Side-chain requirements of a minibinder against an ABC transporter family protein

The site on this ABC transporter family protein from Lactobacillaceae poses a problem of mixed chemistry. Aromatic and aliphatic side chains lie among charged groups and amides, so a binder must cover nonpolar surface without depriving polar neighbours of partners. The starting design was a helical minibinder of 84 residues. Every structure and outcome described here was computed, and nothing was measured.

Target sequence: MMFEFDCVSYQYADTVGLDEVSFTIDAGDAVAIMGPNGSGKSTLFKLMCGLLKPTAGTYTYQHATPDFDQLRQTVGFVFQNSDVQLFNETVTDELAFGPLQLGLPEATVQQRVADVIDLLGLASLANRVPYQLSGGEQKLVALGSVLTMNPQTIILDEPFNGLAISYQNRLIDLLNTLHAHGKTIIMSSHDFAKTVPMVDRIVTLNENHQLDFATETSALTVAQEELLNRL

Starting binder sequence: MSSLDFFFNNPDKISRSSTSSFFKILYEVFFQMEDLYDLIREAYRANPGKFTEEEMEEIRREAREEAREELREMLKEFREKQKR

Predicted structure:
């Protein structure tokens, strides 16, 4: 499960989204996408989800031109604003929705929902309306709705922003567990100190919508660490 | 934990047809919702003291209900196609 970007650009009608960005992500990696607001992190995620096509350059997923159908089956996305992706009447319904749309047998769907409820500690919330939950609870339910799809790649946009520290710690433990089970984890973050222990690689965009650097976490220079801390 | 090990380690065998098109549209709706929330937040920041937290939550709730209705319609259309 690999992304390979080769001089990828994306131009909106009036603004630059990305300008000639090249890097790779290996299957099973945990990767942080960092950079100032407006540097193109959201545009990059839309490309990875297959919602945008490059206006120049190319990228591959699993060594082939991306097939949007394949991307939907293997890439899951957790939005910064969790309530945008929470639209069902109960938490149980929210977790079951994706697998039901995949056409999986009902018994399989019920087992996955139960397993994810146990993993995320959502039992007391199972019959609640998702938008009535706290932000931290909503984040966990959103992650759960992605997990029941059994994706190989999970993308999270600013997953810790606005969460109480107890939920941040639970989410960190969950993401580390998923990574340890071989999932590819890709996240954006402005919090260098919280992010660095979680990831194998860091990909940094700058104000000009270009790649600043992409490097293994263990190879960060002092100058790079100082830059990432100021974001 | 052991059932999640089996579940997570065995990729699904999934049909590629109408299900995949539905998920593309679903993601488009989700990203449109996030863009709308960004616009609402920028309007809130540009007009300090003009809106209460309750007013902002009501706007967000209305946006969620509109998106939910749109998803219901799309689901109906996909189910009608599958009856053929």

Each variant was built from, and compared with, the current lead, initially the starting design. Edited residues belong to the binder, and the partners they touch belong to the target.

(1) The first variant combined Lys24→Glu, Glu28→Phe and Asp38→Tyr. The original residues only grazed the target: Lys24 at Leu51 and Arg72, Glu28 at Leu51, and Asp38 at Asn81. The binder bearing these edits was predicted to underperform the current lead. It could not be placed reliably on the target, leaving the cause unresolved.

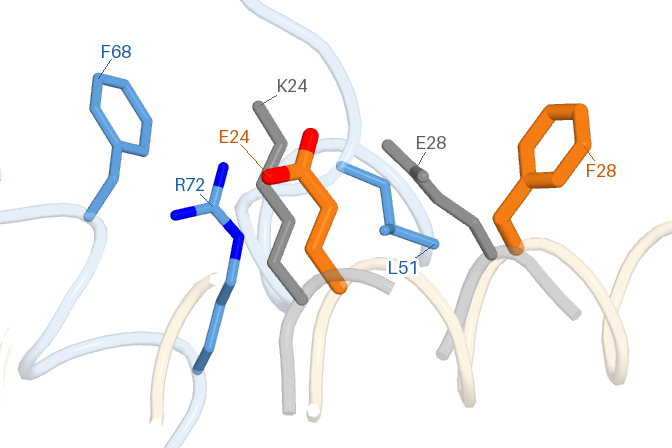
Lys24→Glu and Glu28→Phe near target Leu51, Phe68 and Arg72, with old side chains gray, new ones orange and target residues blue. The close-ups each come from a single predicted structure, whose polar contacts are dashed; the discussion ignores those that don't recur across predictions.

(2) Glu34→Asp and Asp35→Glu exchanged two acids in the second helix. Glu34 lay against Phe79 and hydrogen-bonded to Asn81, close to the like-charged Asp157, while Asp35 formed a salt bridge with Lys46. The variant was expected to bind more strongly and became the current lead. All these interactions persisted, including the proximity to Asp157, so any benefit may have come from finer adjustment of side-chain reach.

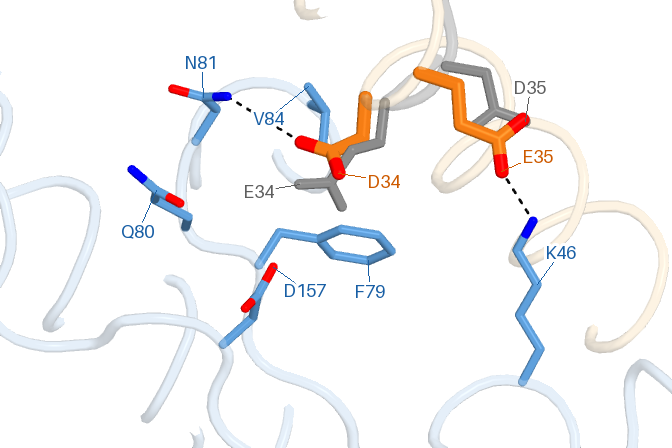
Glu34→Asp and Asp35→Glu with target Lys46, Phe79, Asn81 and Asp157.

(3) Tyr27→Gln and Phe30→Met replaced two rings. Tyr27 had covered Leu51 and Phe79, and Phe30 had met Phe79, Val84, Gln85 and Phe87. The resulting binder was modelled as looser than the current lead. Gln27 traded Phe79 for Cys49, and Met30 lost Val84. Removing both rings may have thinned the packing around target Phe79, but neither edit could be blamed individually.

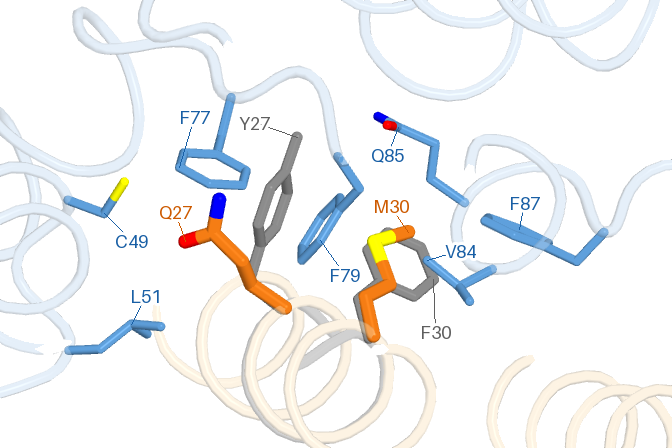
Tyr27→Gln and Phe30→Met with target Leu51, Phe79, Val84 and Phe87.

(4) Arg16→Met and Arg72→Glu altered a loop residue that brushed Asp69 and a third-helix residue that brushed Phe87 and Tyr131. This binder was predicted to fall below the current lead. Met16 reached Gln73, Glu72 had no stable partner, and the binder's N-terminal segment lost contacts with target Asp115, Leu178 and Asn150. Those distant losses had no evident local explanation.

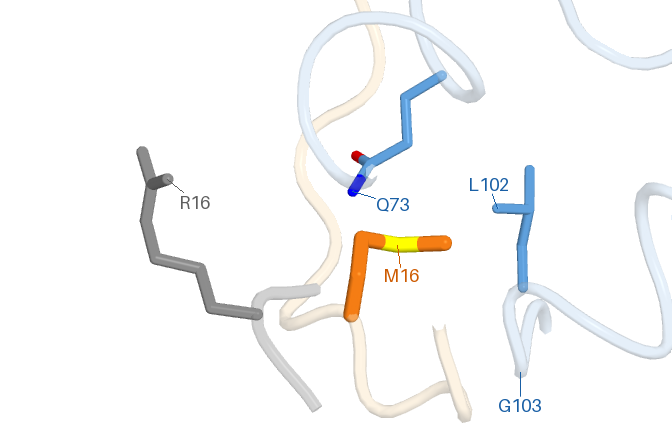
Arg16→Met near target Gln73 and Leu102, with the old binder superimposed on the new pose.

(5) Asn9→Met, Lys24→Met and Arg41→Lys came next. Lys24 rested against target Arg72, whereas Asn9 and Arg41 were only marginally in contact with His181 and Asn81, respectively. Weaker binding was expected of the variant. Met24 moved to Leu51, Met9 skimmed Asn150, and Lys41 made no lasting contact. The added nonpolar groups apparently found too little surface to compensate.

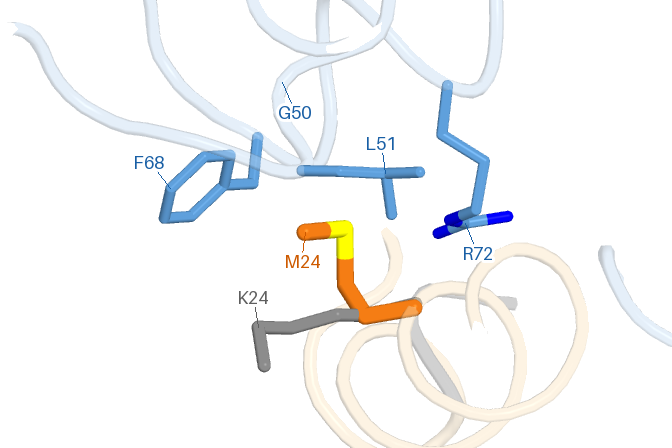
Lys24→Met with target Leu51, Phe68 and Arg72.

(6) Arg16→Asn accompanied Phe31→Asn. Arg16 had only a glancing contact with Asp69, but Phe31 lay among Lys46, Leu51, Phe77 and Phe79. The result was a looser binder in the model. Asn16 found no partner, and Asn31 hydrogen-bonded to Lys46 while losing both phenylalanines. A small amide was probably a poor substitute for a ring in this largely nonpolar pocket.

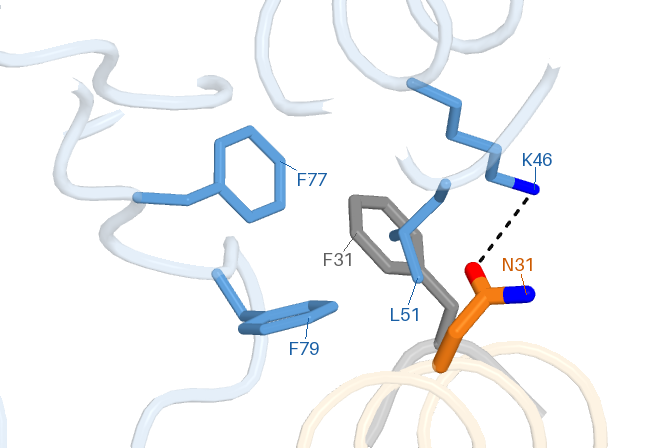
Phe31→Asn with target Lys46, Leu51, Phe77 and Phe79.

(7) Phe30→Tyr added a hydroxyl to the ring touching Phe79, Val84, Gln85 and Phe87, and Leu75→Met changed a residue beside Phe97. The binder bearing both was predicted to underperform the current lead by a wide margin. Its pose shifted, with Tyr30 hydrogen-bonding to Asp157 and the Gln80 backbone but leaving Val84, Gln85 and Phe87; Met75 added Phe87. Satisfying the hydroxyl may have pulled the helix out of position.

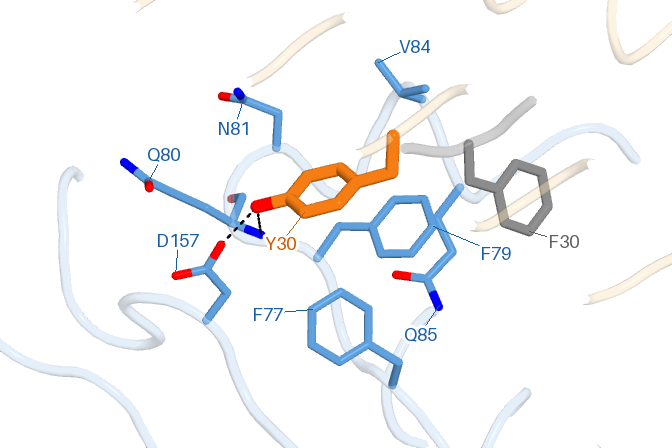
Phe30→Tyr with target Phe79, Gln80, Val84 and Asp157.

(8) Asn10→Asp changed a loop residue with a backbone hydrogen bond to Asn150, and Phe30→Glu replaced the ring between Phe79 and Phe87. The variant was expected to bind far more weakly. No trustworthy pose emerged. Burying a carboxylate among these side chains would plausibly be costly, although the loop edit was not tested separately.

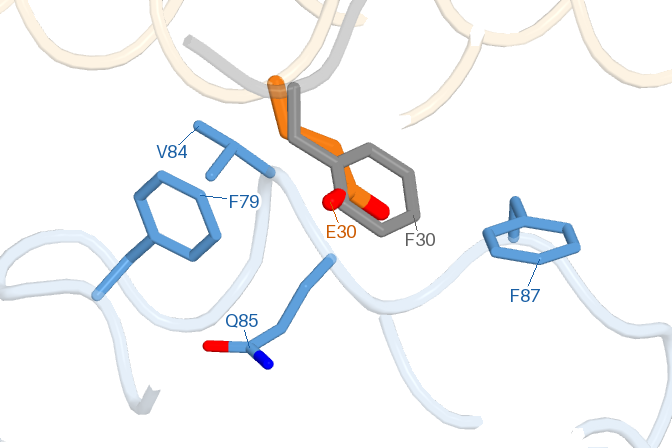
Phe30→Glu with target Phe79, Val84, Gln85 and Phe87.

(9) Met1→Tyr, Pro11→Thr and Phe31→Glu were evaluated together. Met1 touched Leu119 and Thr177, Pro11 skirted Asn150 and Gln152, and Phe31 occupied the pocket formed by Lys46, Leu51, Phe77 and Phe79. The binder was computed to be far looser, and its placement was uncertain. Even with Lys46 nearby, the pocket probably could not repay the cost of stripping water from an acid.

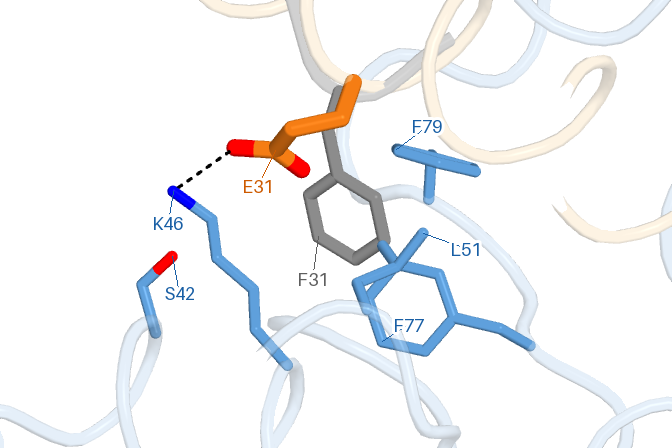
Phe31→Glu with target Lys46, Leu51, Phe77 and Phe79.

(10) Tyr37→Ile and Arg64→Leu introduced aliphatic side chains. Tyr37 had touched Asn81 and Val84, and Arg64 had formed a salt bridge with Asp83. The binder bearing these edits was predicted to outperform the current lead and replaced it. Ile37 kept Asn81, Leu64 settled against Val84, and binder Arg60 took over the salt bridge. Binder Arg72 also gained hydrogen bonds to Tyr131 and the Phe87 backbone. The pair seemingly improved nonpolar fit without leaving target Asp83 unpaired.

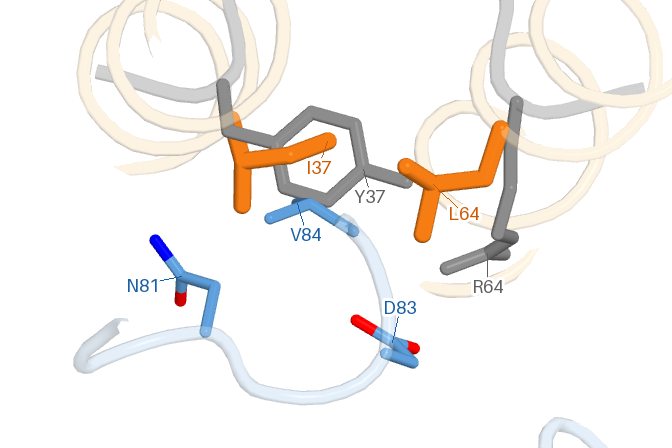
Tyr37→Ile and Arg64→Leu with target Asn81, Asp83 and Val84.

(11) Phe22→Trp enlarged a ring touching Phe97. Arg68→Ile replaced a residue that hydrogen-bonded to the backbones of Asp83 and Leu86 and lay along Phe87 and Tyr131. The variant was expected to show weaker binding. Trp22 had no persistent contact, and Ile68 retained only Phe87. Isoleucine lacks arginine's reach and hydrogen-bond donors, which may account for part of the decline.

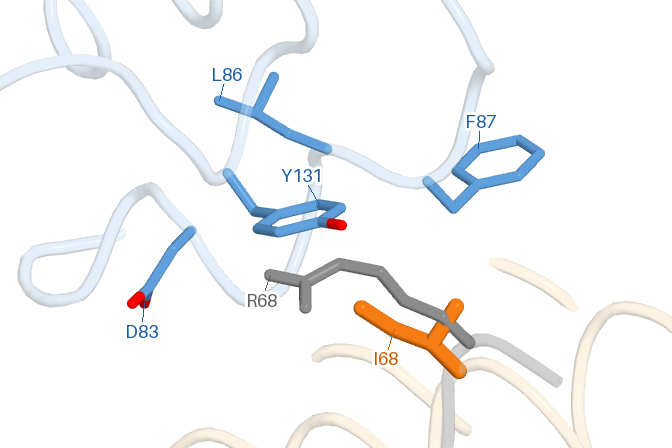
Arg68→Ile with target Asp83, Leu86, Phe87 and Tyr131.

(12) Phe30→Met returned, now with Asp38→Asn and Ala67→Asn. Phe30 touched Phe79, Val84, Gln85 and Phe87, Asp38 hydrogen-bonded to Asn81, and Ala67 had no regular partner. The resulting binder was modelled as tighter and became the current lead. Met30 kept all the ring's partners, Asn38 preserved the hydrogen bond, and Asn67 added one to the Val84 backbone. Position 30 thus appeared to accept a flexible nonpolar chain, though the gain belonged to the edits jointly.

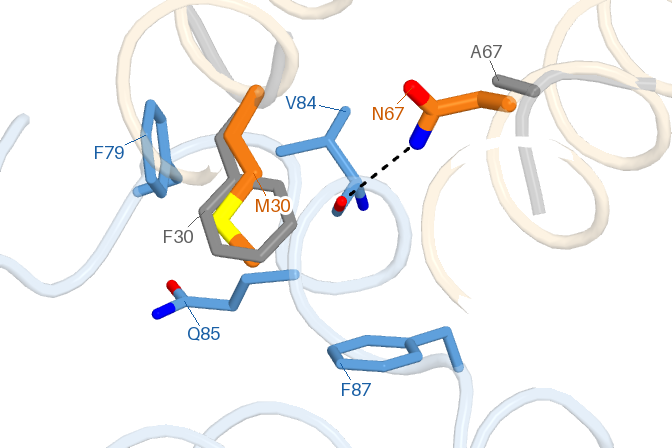
Phe30→Met and Ala67→Asn with target Phe79, Val84, Gln85 and Phe87.

(13) Phe31→Asn was combined with Ile37→Leu and Arg72→Asn. Phe31 sat in its pocket beside Phe77, Ile37 touched Asn81, and binder Arg72 lay against Phe87 and hydrogen-bonded to its backbone. This binder was predicted to underperform the current lead. Leu37 and Asn72 preserved those contacts, whereas Asn31 lost Lys46 and Phe77, suggesting again that the pocket was underfilled.

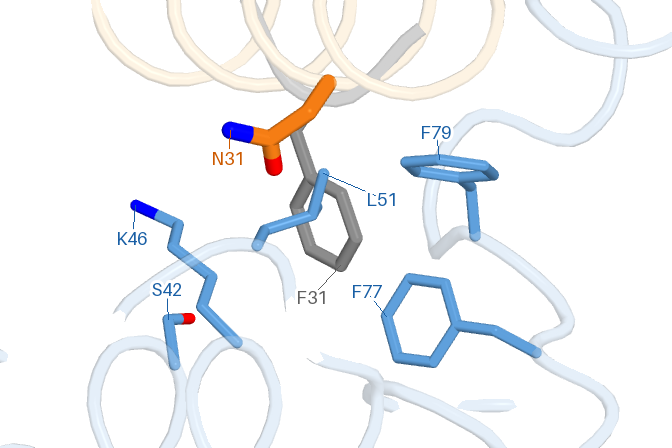
Phe31→Asn with target Lys46, Leu51, Phe77 and Phe79.

(14) Phe31→Trp and Ile37→Tyr enlarged the residue between Leu51 and Phe77 and the one beside Asn81. Far weaker binding was expected. Trp31 kept every partner and added Phe45, and Tyr37 still touched Asn81, but binder Thr19, Ser20 and Phe23 lost interactions with target Gln101, Arg72 and Gly98, respectively. Extra bulk at either position may have disturbed the seating of the helix.

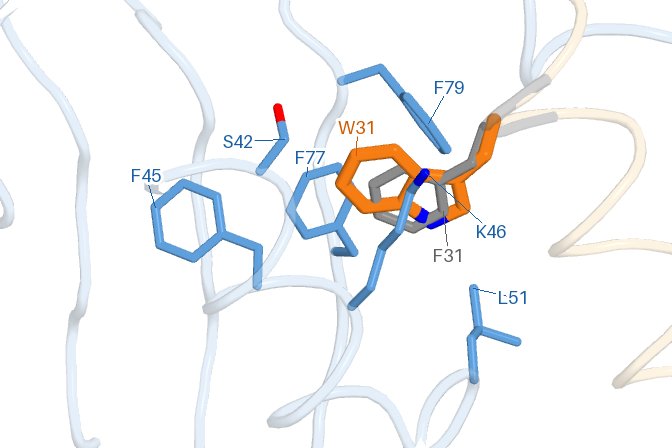
Phe31→Trp with target Phe45, Lys46, Leu51, Phe77 and Phe79.

(15) Asn9→Asp, Ser17→Lys and Met33→Ala followed. Asn9 and Ser17 had faint contacts with His181 and Asp69, respectively, and Met33 touched Val84. The binder was computed to be about as tight as the current lead, which was retained. Asp9 had no steady partner, Lys17 formed a salt bridge with Asp69, and Ala33 still reached Val84. Either these peripheral changes mattered little or their effects cancelled.

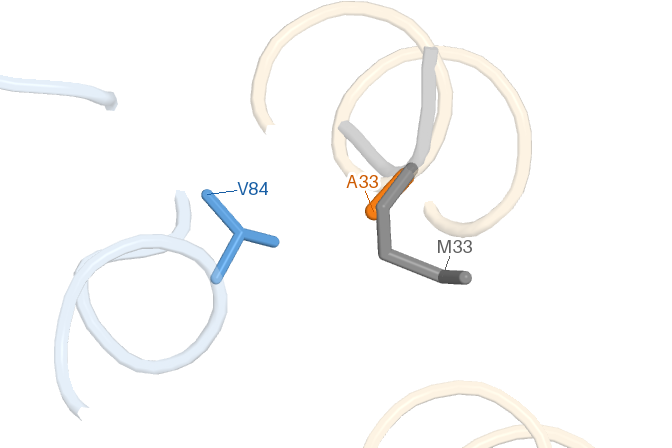
Met33→Ala with target Val84.

(16) Leu26→Met changed a residue touching Phe97, and Tyr27→Gln again removed the ring over Leu51 and Phe79. The binder bearing them was predicted to perform like the current lead and was not carried forward. Gln27 kept only Leu51, while Met26 spanned Phe87 and Phe97. The ring at position 27 therefore seemed dispensable in this setting, perhaps because Met26 compensated.

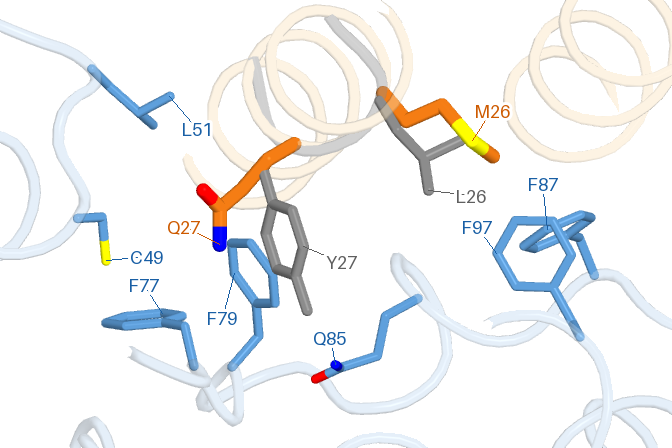
Leu26→Met and Tyr27→Gln with target Leu51, Phe79, Phe87 and Phe97.

(17) Leu64→His, Leu71→Tyr and Arg79→Asn altered the third helix. Leu64 touched Asp83 and Val84, Leu71 touched Phe87, and Arg79 grazed Phe97, Leu100 and Gln101. The variant was expected to bind much more weakly. His64 hydrogen-bonded to the Asp83 and Leu86 backbones but left Val84, Tyr71 stayed on Phe87, and Asn79 disengaged. Binder Arg72 lost its bond to the Phe87 backbone, hinting that polar rings fitted this stretch less well than leucines.

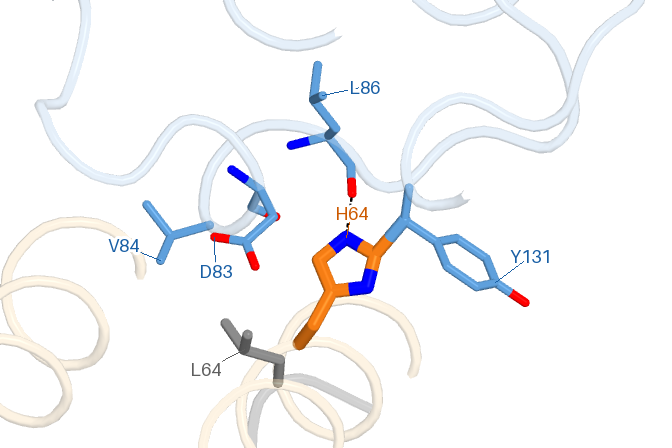
Leu64→His with target Asp83, Val84, Leu86 and Tyr131.

(18) Arg16→Trp, Ile37→Tyr and Arg72→Met were introduced together. Arg16 had no stable partner, Ile37 touched Asn81, and binder Arg72 both touched Phe87 and bonded to its backbone. The result was a far looser binder in the model. Trp16 spread over Asp69, Gln70, Gln73 and Thr74, and Tyr37 kept Asn81, but Met72 lacked the hydrogen bond. Binder Thr19 and Phe23 lost their links to target Gln101 and Gly98, so the new loop contacts may have displaced more useful ones.

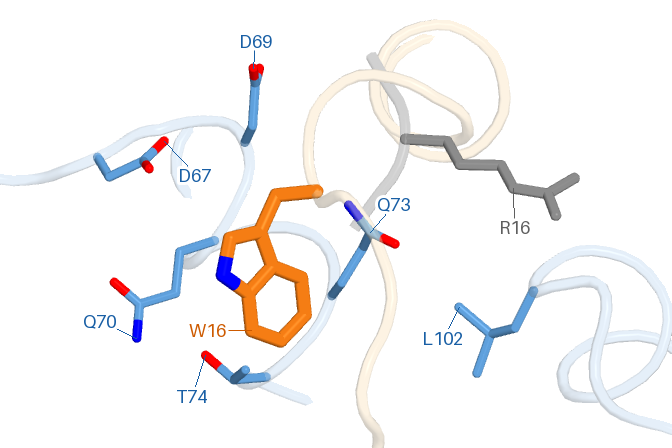
Arg16→Trp with target Asp69, Gln70, Gln73 and Thr74.

The best design overall was variant 12, carrying Phe30→Met, Glu34→Asp, Asp35→Glu, Tyr37→Ile, Asp38→Asn, Arg64→Leu and Ala67→Asn. It was predicted to bind far better than the starting design, with a confidently modelled interface.

Final binder sequence: MSSLDFFFNNPDKISRSSTSSFFKILYEVMFQMDELINLIREAYRANPGKFTEEEMEEIRREALEENREELREMLKEFREKQKR

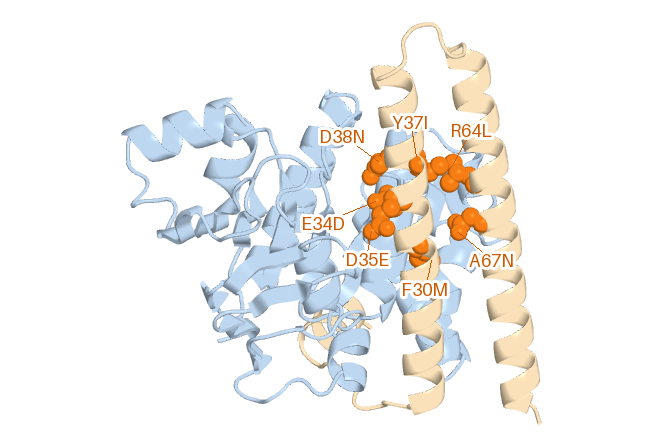
The final complex, with the target pale blue, the binder pale orange and side chains that differ from the start as orange spheres.

The predictions favoured a nonpolar centre on the binder's second helix: phenylalanine at position 31 against target Leu51, Phe77 and Phe79, and methionine or phenylalanine at position 30 between target Phe79 and Phe87. Binder Phe23, against target Gly98, Gln101 and Met149, extended this face, and the first helix added contacts near target Leu119, Asn150 and Leu178, although neither Phe23 nor those first-helix anchors were varied. Positions 27 and 33 appeared more tolerant.

Around this centre, the favoured binder had compact aliphatic residues at positions 37, 64 and 71, Glu35 paired with target Lys46, and Arg60 with target Asp83. Binder Asp34 and Asn38 hydrogen-bonded to target Asn81, while binder Asn67, Arg68 and Arg72 engaged the target from Val84 to Phe87. Because edits were always combined, the cautions remain inferences. The predictions disfavoured variants with acids at positions 30 or 31, tyrosine at 30 or 37, asparagine or tryptophan at 31, polar rings at 64 and 71, or loss of the arginines at 16, 68 or 72. New contacts seemed to be worth little when they unsettled existing packing.